Scientist: The target is the ribonuclease P protein component from Bacillota.

Target sequence: MQKQFRLKKRAAFAYVYRKGEKASARDLLLLSAKSKEGLKIGLSVSKKVGNAVTRNRVKRLLREAIKPLTDRIDDGFMYVIVAYPSIAEKDFFSVSKSVEQAFSRAGKLK

Starting minibinder: GEKRFLFRVRIEEDGLDFTFDIFDIDGDYDAYVLKDGKLIEVESNIQVEEDDDDPDRRIYFILIIVRDPETGEKRYFAFVLER

In silico complex, binder last:
């Protein structure tokens, strides 16, 4: 996932948490809310997923899983991916399938 | 380590009546549902950030996951709380 698409603002995270439509997939939840600022994607990986090394690995896997989907994701929305603790054990193939499935189930994948 | 109470949140929606308690346990955040006078731990994802305008305040992004006791379907409750 390219740096320009990263959701960084706390207020934007709060907006997505409060108003976002929910779509569940294996090991993660996708929250989707309308955006006038184009495509933004944030990641929420809590301490329950693991230590700092594990959380950084999970964030890296999620960003790499998003990268090939970027041109197919509806850019009228901003998103937050909320990782469940069970994601800690999963490899790149499993994470990639879950990310694609979440966007597809949300109806946000072209 | 100490267990410290942070929030009690009640949700009454569509015939569901859940009360959730959030605790800080040595920097790890856990969520519990109150059922029949007992606190039962539930699956959660809790992120905490410092408030940019007030470093003594924290902003809590909370996702709680429970199963509906009638249908068995997962229910997701998302909260943003400050203290």
């Amino acid at each position: 996932m390219q740096k320009q698409f990263r959701l960084k603002k706390r207020a934007a995270f709060a907006y997505v948490y409060r108003k976002g439509e929910k779509a569940s997939a294996r090991d993660l939840l996708l929250l989707s809310a309308k955006s006038k600022e184009g495509l933004k994607i944030g990641l929420s990986v809590s301490k329950k997923v693991g230590n700092a090394v594990t959380r950084n690995r999970v964030k890296r896997l999620l960003r790499e899983a998003i990268k090939p989907l970027t041109d197919r994701i509806d850019d009228g929305f901003m998103y937050v991916i909320v990782a469940y603790p069970s994601i800690a054990e999963k490899d790149f193939f499993s994470v990639s399938k879950s990310v694609e499935q979440a966007f597809s189930r949300a109806g946000k994948l072209k | 380590g100490e267990k410290r109470f942070l929030f009690r949140v009640r949700i009454e929606e569509d015939g569901l009546d859940f009360t959730f308690d959030i605790f800080d346990i040595d920097g790890d955040y856990d969520a519990y549902v109150l059922k029949d006078g007992k606190l039962i731990e539930v699956e959660s994802n809790i992120q905490v950030e410092e408030d940019d305008d007030d470093p003594d305040r924290r902003i809590y992004f909370i996702l709680i996951i429970v199963r509906d006791p009638e249908t068995g379907e997962k229910r997701y409750f998302a909260f943003v709380l400050e203290r």

All structures and binding outcomes here are computed predictions, not measurements.

The first step is E43I, on binder strand 5, where Glu43 only grazes target Pro85. What happens?

Colleague: Predicted binding is stronger, and this becomes the parent sequence. Ile43 rests against Pro85, whose nonpolar ring probably suits a hydrocarbon side chain better than a charged one.

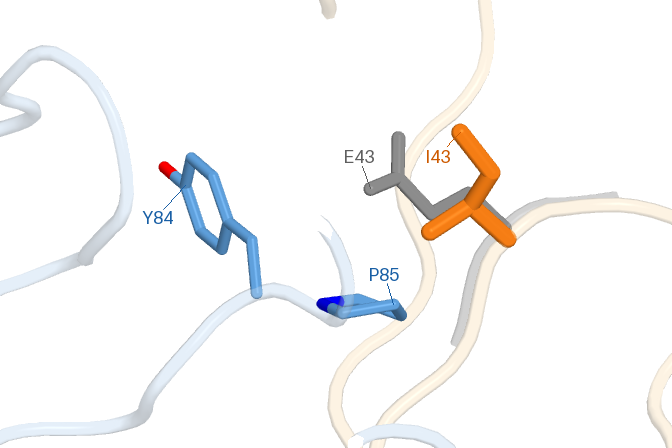
E43I beside target Tyr84 and Pro85, with the old side chain gray, the new one orange and target residues blue. Only one of the repeated predictions is pictured each time, with dashes for its possible hydrogen bonds; the text follows the consensus of the predictions, so the two can differ.

Scientist: What about D28I, on strand 3? Binder Asp28 makes marginal contact with target Lys47.

Colleague: It is far superior by the score and joins the parent sequence. Ile28 lies against target Lys48. Lysine has a long hydrocarbon stem beneath its charged tip, which may be why a nonpolar partner does well here.

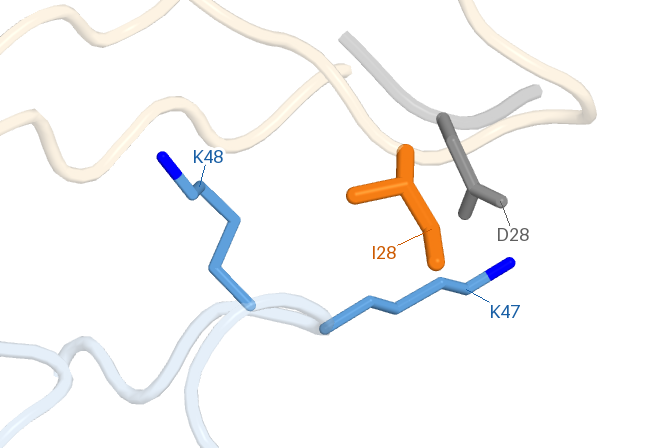
D28I with target Lys47 and Lys48.

Scientist: Next come N45H, Y76F and E82L. On strand 5, binder Asn45 hydrogen-bonds to the target's Ser44 side chain and Ser44 and Ala83 backbone, and touches its Val82. On strand 7, Tyr76 hydrogen-bonds to target Ser24 and touches Leu29, while Glu82 forms a salt bridge with target Arg18.

Colleague: Predicted binding is much weaker, so the parent sequence stays. His45 contacts target Ser44, Val45, Ser46 and Val82 without those hydrogen bonds, Phe76 meets target Lys22, Ser24 and Leu29, and Leu82 has no lasting partner. Contacts elsewhere also go, including binder Glu41's salt bridge to target Lys48. The losses may add up, but no single mutation can be blamed.

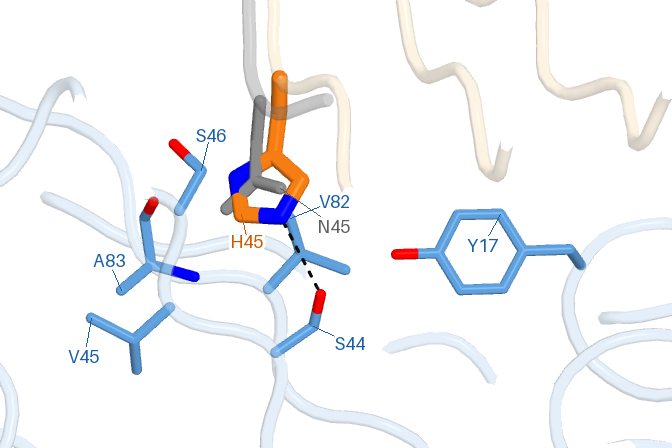
N45H among target Ser44, Val45, Ser46, Val82 and Ala83.

Scientist: And N45L with I59R and A78L? Binder Asn45 has those hydrogen bonds, Ile59 on strand 6 leans on target Arg10, and Ala78 on strand 7 touches target Leu31.

Colleague: The combination is expected to hurt badly and is dropped. Leu45 meets target Lys48, Tyr84 and Pro85, and Leu78 reaches target Tyr17, Lys22 and Leu31. Arg59 hardly reaches target Arg10, and binder Phe61 loses contact with it. Repulsion between the arginines is plausible, though not isolated.

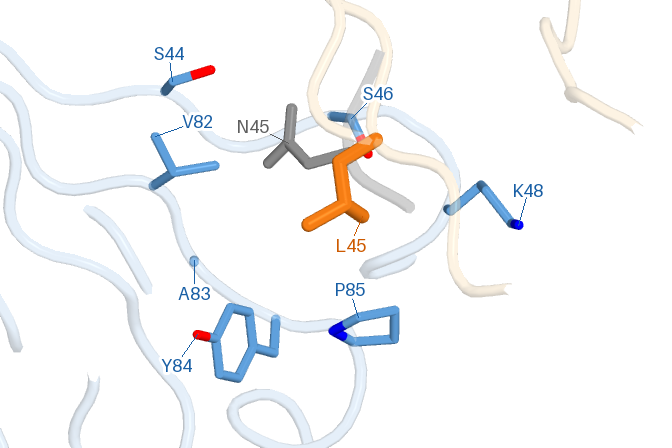
N45L with target Ser44, Lys48, Tyr84 and Pro85.

Scientist: How do I28V, Y29I and L63F fare? On strand 3, Ile28 contacts target Lys48 and Tyr29 brushes it. On strand 6, Leu63 sits against target Leu29, Val82 and Tyr84.

Colleague: They are far inferior by the score and are not kept. The binder cannot be placed reliably, so there are no new contacts to interpret. Phenylalanine might crowd the patch that leucine fits, but that is a guess.

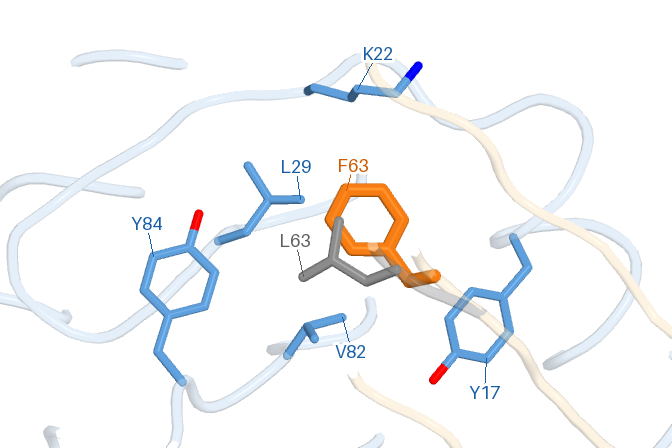
L63F with target Leu29, Val82 and Tyr84.

Scientist: Then Q47M, on strand 5, where Gln47 touches target Ser46?

Colleague: Predicted binding is essentially unchanged, and Gln47 stays. Met47 contacts target Phe13 and Ser44, while binder Glu82 loses its salt bridge to target Arg18. The exchange apparently brings no net benefit.

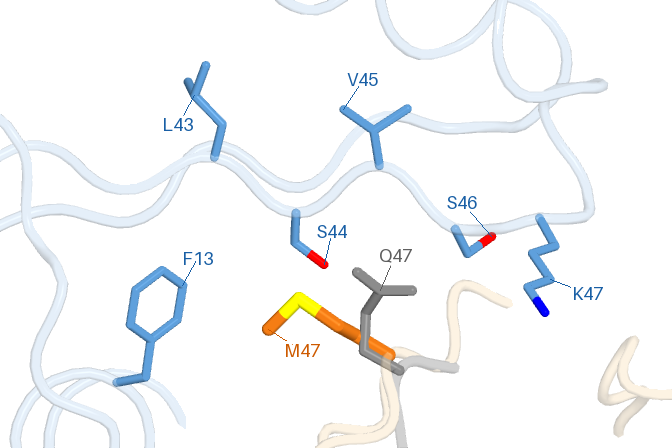
Q47M with target Phe13, Ser44 and Ser46.

Scientist: Take S44G, F77Y and V80T. Binder Ser44, on strand 5, skims target Lys48 and Pro85. On strand 7, Phe77 has no consistent target contact, and Val80 rests on target Ala14, Tyr17 and Arg18.

Colleague: Predicted binding is reduced, so none is carried forward. Gly44 grazes target Lys48, Tyr77 grazes target Lys22, and Thr80 keeps only Ala14. Binder Ala78 gains target Tyr17, but binder Glu41 and Glu82 lose their salt bridges and Asn45 loses a hydrogen bond. Polar threonine may cover that target helix less well than valine, though the other mutations could contribute.

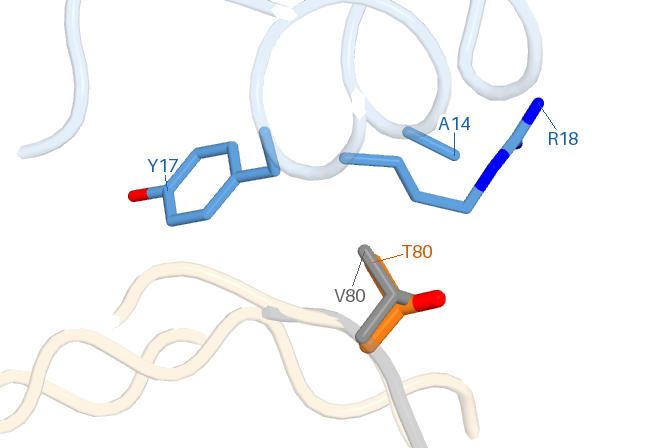
V80T with target Ala14, Tyr17 and Arg18.

Scientist: What of E41T, N45D and I65L? Glu41, on strand 4, pairs with target Lys48, Asn45 bonds to target Ser44 and Ala83, and Ile65, on strand 6, touches target Tyr84.

Colleague: Predicted binding is greatly reduced, with no trustworthy bound structure, and the parent sequence stands. Partly burying a charge at binder position 45 could be costly, but there are no contacts to confirm it.

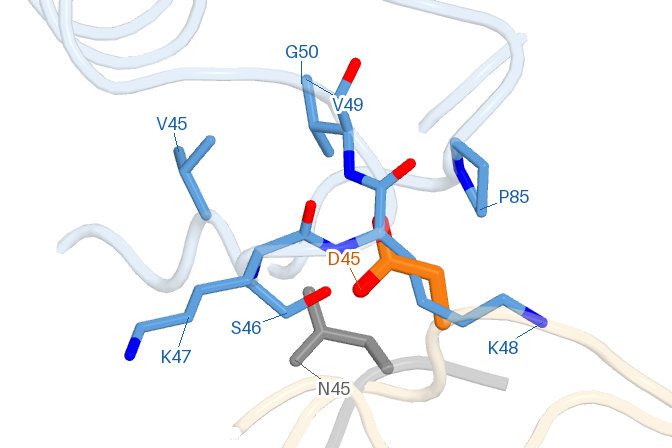
N45D overlaid on the parent's pose, near target Val45, Ser46, Lys48 and Pro85.

Scientist: Now I62H, I65R and A78W. On strand 6, Ile62 just reaches target Tyr17 and Ile65 contacts target Tyr84. Binder Ala78 faces target Leu31.

Colleague: These are expected to hurt severely and are discarded. No dependable arrangement of the complex emerges. Tryptophan may be too bulky, or replacing the isoleucines with polar residues may unsettle the binder's sheet.

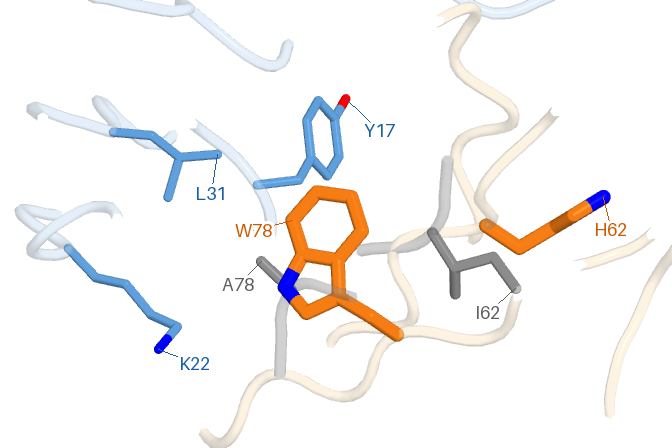
A78W and I62H overlaid on the parent's pose, with target Tyr17, Lys22 and Leu31.

Scientist: What does Y76F do alone? Binder Tyr76 touches target Ser24 and Leu29 and hydrogen-bonds to the serine.

Colleague: It is about level by the score, so the parent sequence keeps tyrosine. Phe76 retains both neighbors and adds target Lys22, suggesting that the ring suffices without the hydroxyl.

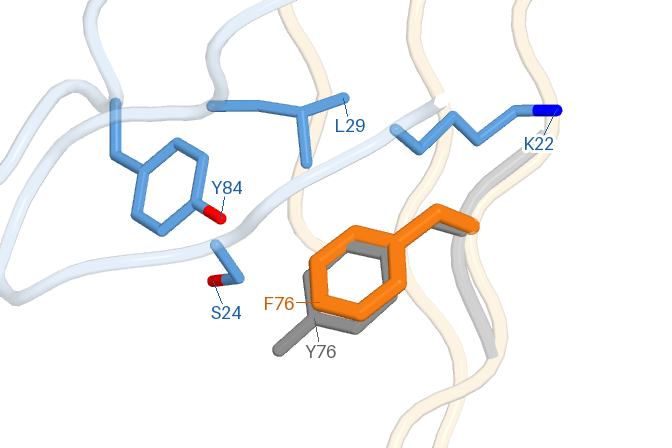
Y76F with target Lys22, Ser24, Leu29 and Tyr84.

Scientist: And E41S, at the binder glutamate that forms a salt bridge with target Lys48?

Colleague: It is expected to make little difference and is not adopted. Ser41 has no regular target partner, and binder Glu82's bridge to target Arg18 disappears too. Neither bridge seems essential, perhaps because water competes for these charges.

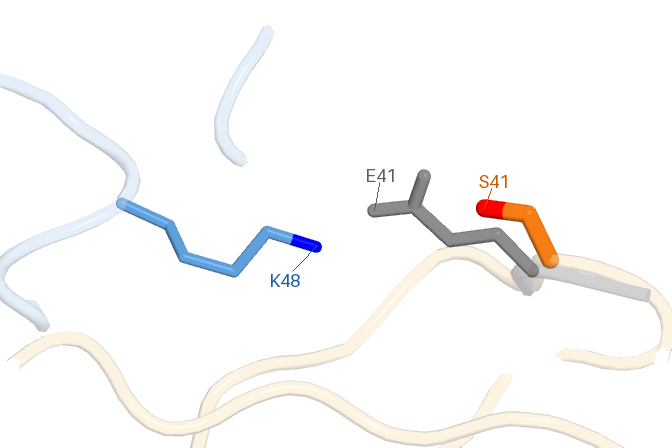
E41S with target Lys48.

Scientist: Consider S44F, L63E and F79S. Binder Ser44 lightly touches target Lys48 and Pro85, Leu63 covers target Leu29, Val82 and Tyr84, and Phe79, on strand 7, brushes target Tyr17.

Colleague: Predicted binding is far weaker, the binder's placement is uncertain, and the parent sequence is retained. A carboxylate against that nonpolar patch is a likely cost, although losing Phe79 might also weaken the binder's fold.

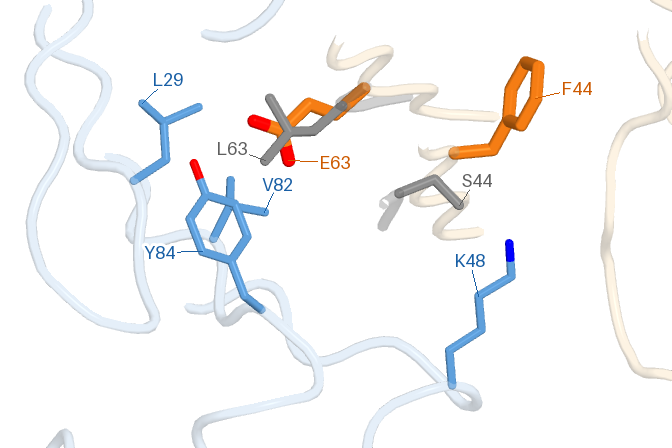
L63E and S44F with target Leu29, Lys48, Val82 and Tyr84.

Scientist: How about F77H, on strand 7? Binder Phe77 makes no sustained contact with the target.

Colleague: That is inferior by the score and is left out. His77 only skims target Lys22, so the contacts explain little. Tyrosine here is also part of an earlier setback, so phenylalanine may support the binder's own structure.

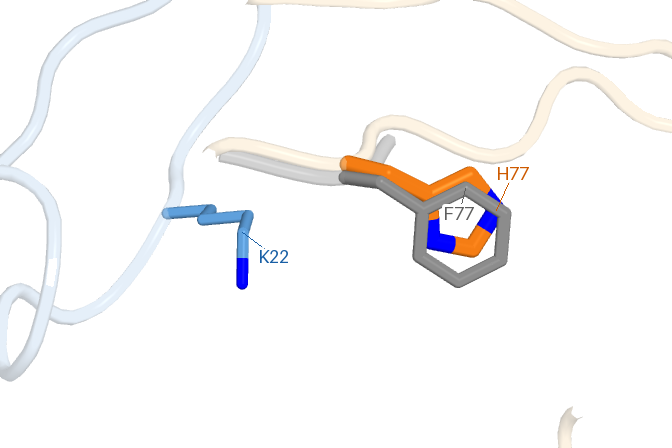
F77H with target Lys22.

Scientist: What happens with N45L by itself? Binder Asn45 hydrogen-bonds to target Ser44 and Ala83 and lies against Val82.

Colleague: Predicted binding is about the same, and asparagine stays. Leu45 settles against target Val82, Tyr84 and Pro85. Binder Ser44 gains hydrogen bonds to target Lys48, while binder Glu41, Gln47 and Leu63 lose contacts. The new interactions seem to offset the lost ones. This suggests that the earlier drop with I59R and A78L requires at least one of those mutations.

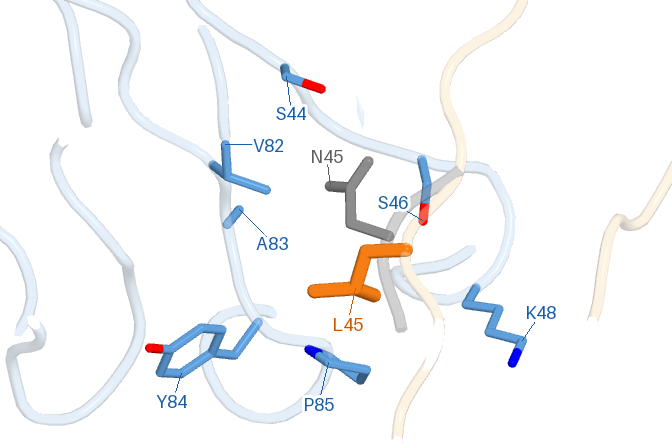
N45L with target Ser44, Val82, Ala83, Tyr84 and Pro85.

Scientist: What comes of E41I, L63V and V80E? Binder Glu41 pairs with target Lys48, Leu63 contacts target Leu29, Val82 and Tyr84, and Val80 lies on target Ala14, Tyr17 and Arg18.

Colleague: Predicted binding is sharply reduced, leaving no credible complex, and the parent sequence holds. Valine may be too short to replace Leu63, and glutamate may suit the surface under Val80 poorly, but their effects cannot be separated.

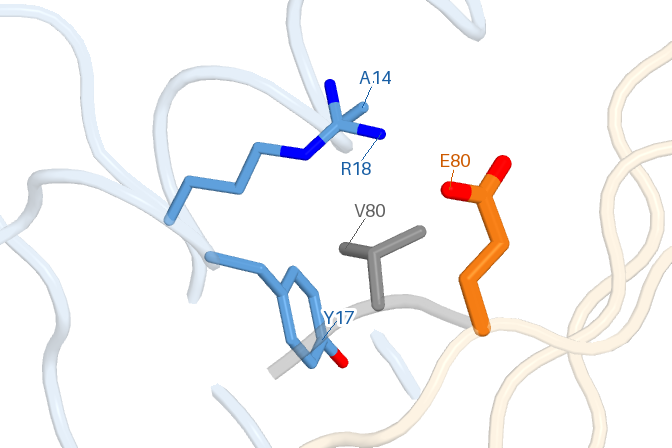
V80E overlaid on the parent's pose, with target Ala14, Tyr17 and Arg18.

Scientist: And N45L together with G27D and Y76W? Binder Gly27, in a loop, grazes target Lys47. Asn45 has its bonds to target Ser44 and Ala83, and Tyr76 contacts target Ser24 and Leu29.

Colleague: By the score this is much inferior, with no reliable binding mode, and it is set aside. Since N45L alone is tolerated, suspicion falls on lost loop flexibility, tryptophan's bulk or the combination.

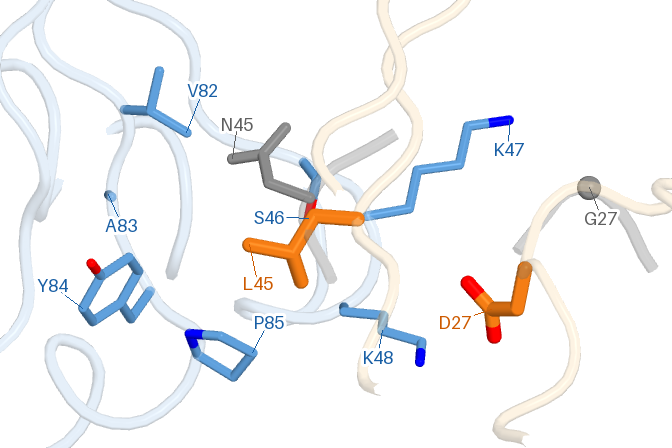
N45L and G27D with target Lys47, Lys48, Val82, Tyr84 and Pro85.

Scientist: What does E41K do, given binder Glu41's salt bridge to target Lys48?

Colleague: Predicted binding is weaker, so glutamate stays. Lys41 scarcely meets Lys48, although binder Ser44 gains a hydrogen bond to it. Because serine at position 41 loses the same bridge at little cost, repulsion between the lysines is the likelier explanation.

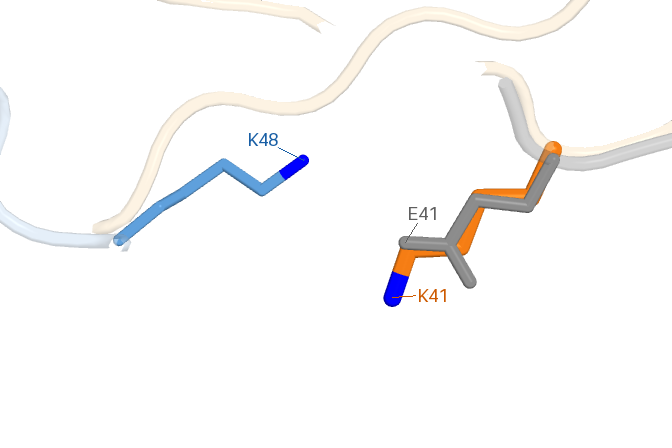
E41K with target Lys48.

Scientist: How do E50K, Y76F and A78V fare? Binder Glu50, on strand 5, hydrogen-bonds through its backbone to target Arg10. Tyr76 contacts target Ser24 and Leu29, and Ala78 touches target Leu31.

Colleague: Predicted binding is greatly improved, and all three enter the parent sequence. Lys50 keeps the backbone bond, Phe76 meets target Lys22, Ser24 and Leu29, and Val78 reaches target Tyr17, Lys22 and Leu31. Binder Ile28 adds target Lys47, while Val80 loses target Ala14 and Glu82 loses its salt bridge. Y76F alone is neutral, so the gain probably involves E50K, A78V or both. Valine may fill space that alanine leaves empty, but leucine reaches the same residues in a losing step, so the credit remains uncertain.

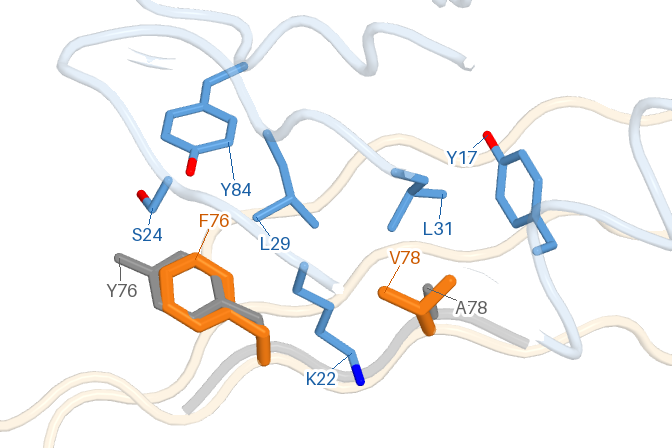
Y76F and A78V with target Tyr17, Lys22, Ser24, Leu29 and Leu31.

Scientist: Which design is best overall?

Colleague: This one, carrying D28I, E43I, E50K, Y76F and A78V. Its predicted binding is far stronger than the starting design's, and its interface is modelled with confidence.

Final sequence: GEKRFLFRVRIEEDGLDFTFDIFDIDGIYDAYVLKDGKLIEVISNIQVEKDDDDPDRRIYFILIIVRDPETGEKRFFVFVLER

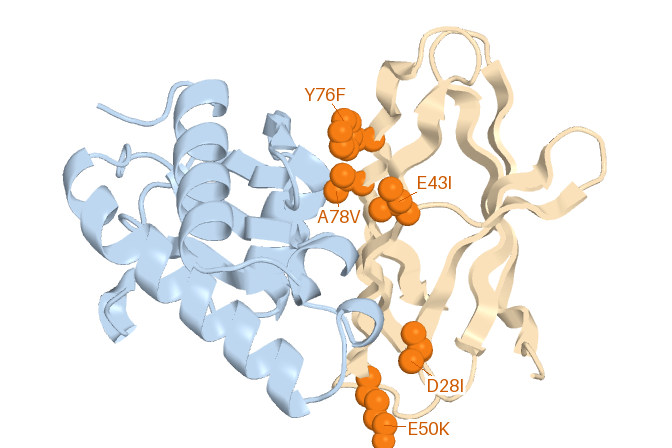
The final complex, with the target pale blue, the binder pale orange and side chains that differ from the start as orange spheres.

Scientist: What does this target want from a binder?

Colleague: The predictions favor a sheet with a nonpolar face. Binder Phe61 and Val80 cover the target helix around Tyr17, while Leu63 and Ile65 cover the target's Leu29, Val82 and Tyr84 patch. Beside them, a phenyl ring at position 76 and valine at 78 meet the target strands around Lys22. The clearest individual gains come from replacing acids with isoleucine at binder positions 28 and 43, near target Lys48 and Pro85.

Polar contacts surround that face. Binder Asp30 and Glu41 pair with target Lys48, and binder Glu49 and Asp52 with target Arg10, although Glu41's bridge appears dispensable. Binder position 45 accepts either hydrogen-bonding asparagine or nonpolar leucine.

The predictions disfavor lysine at binder position 41 and histidine at 77. Charges at 45, 59, 63, 65 or 80, resizing Leu63, and tryptophan at 76 or 78 also look risky, though that evidence comes only from combined mutations.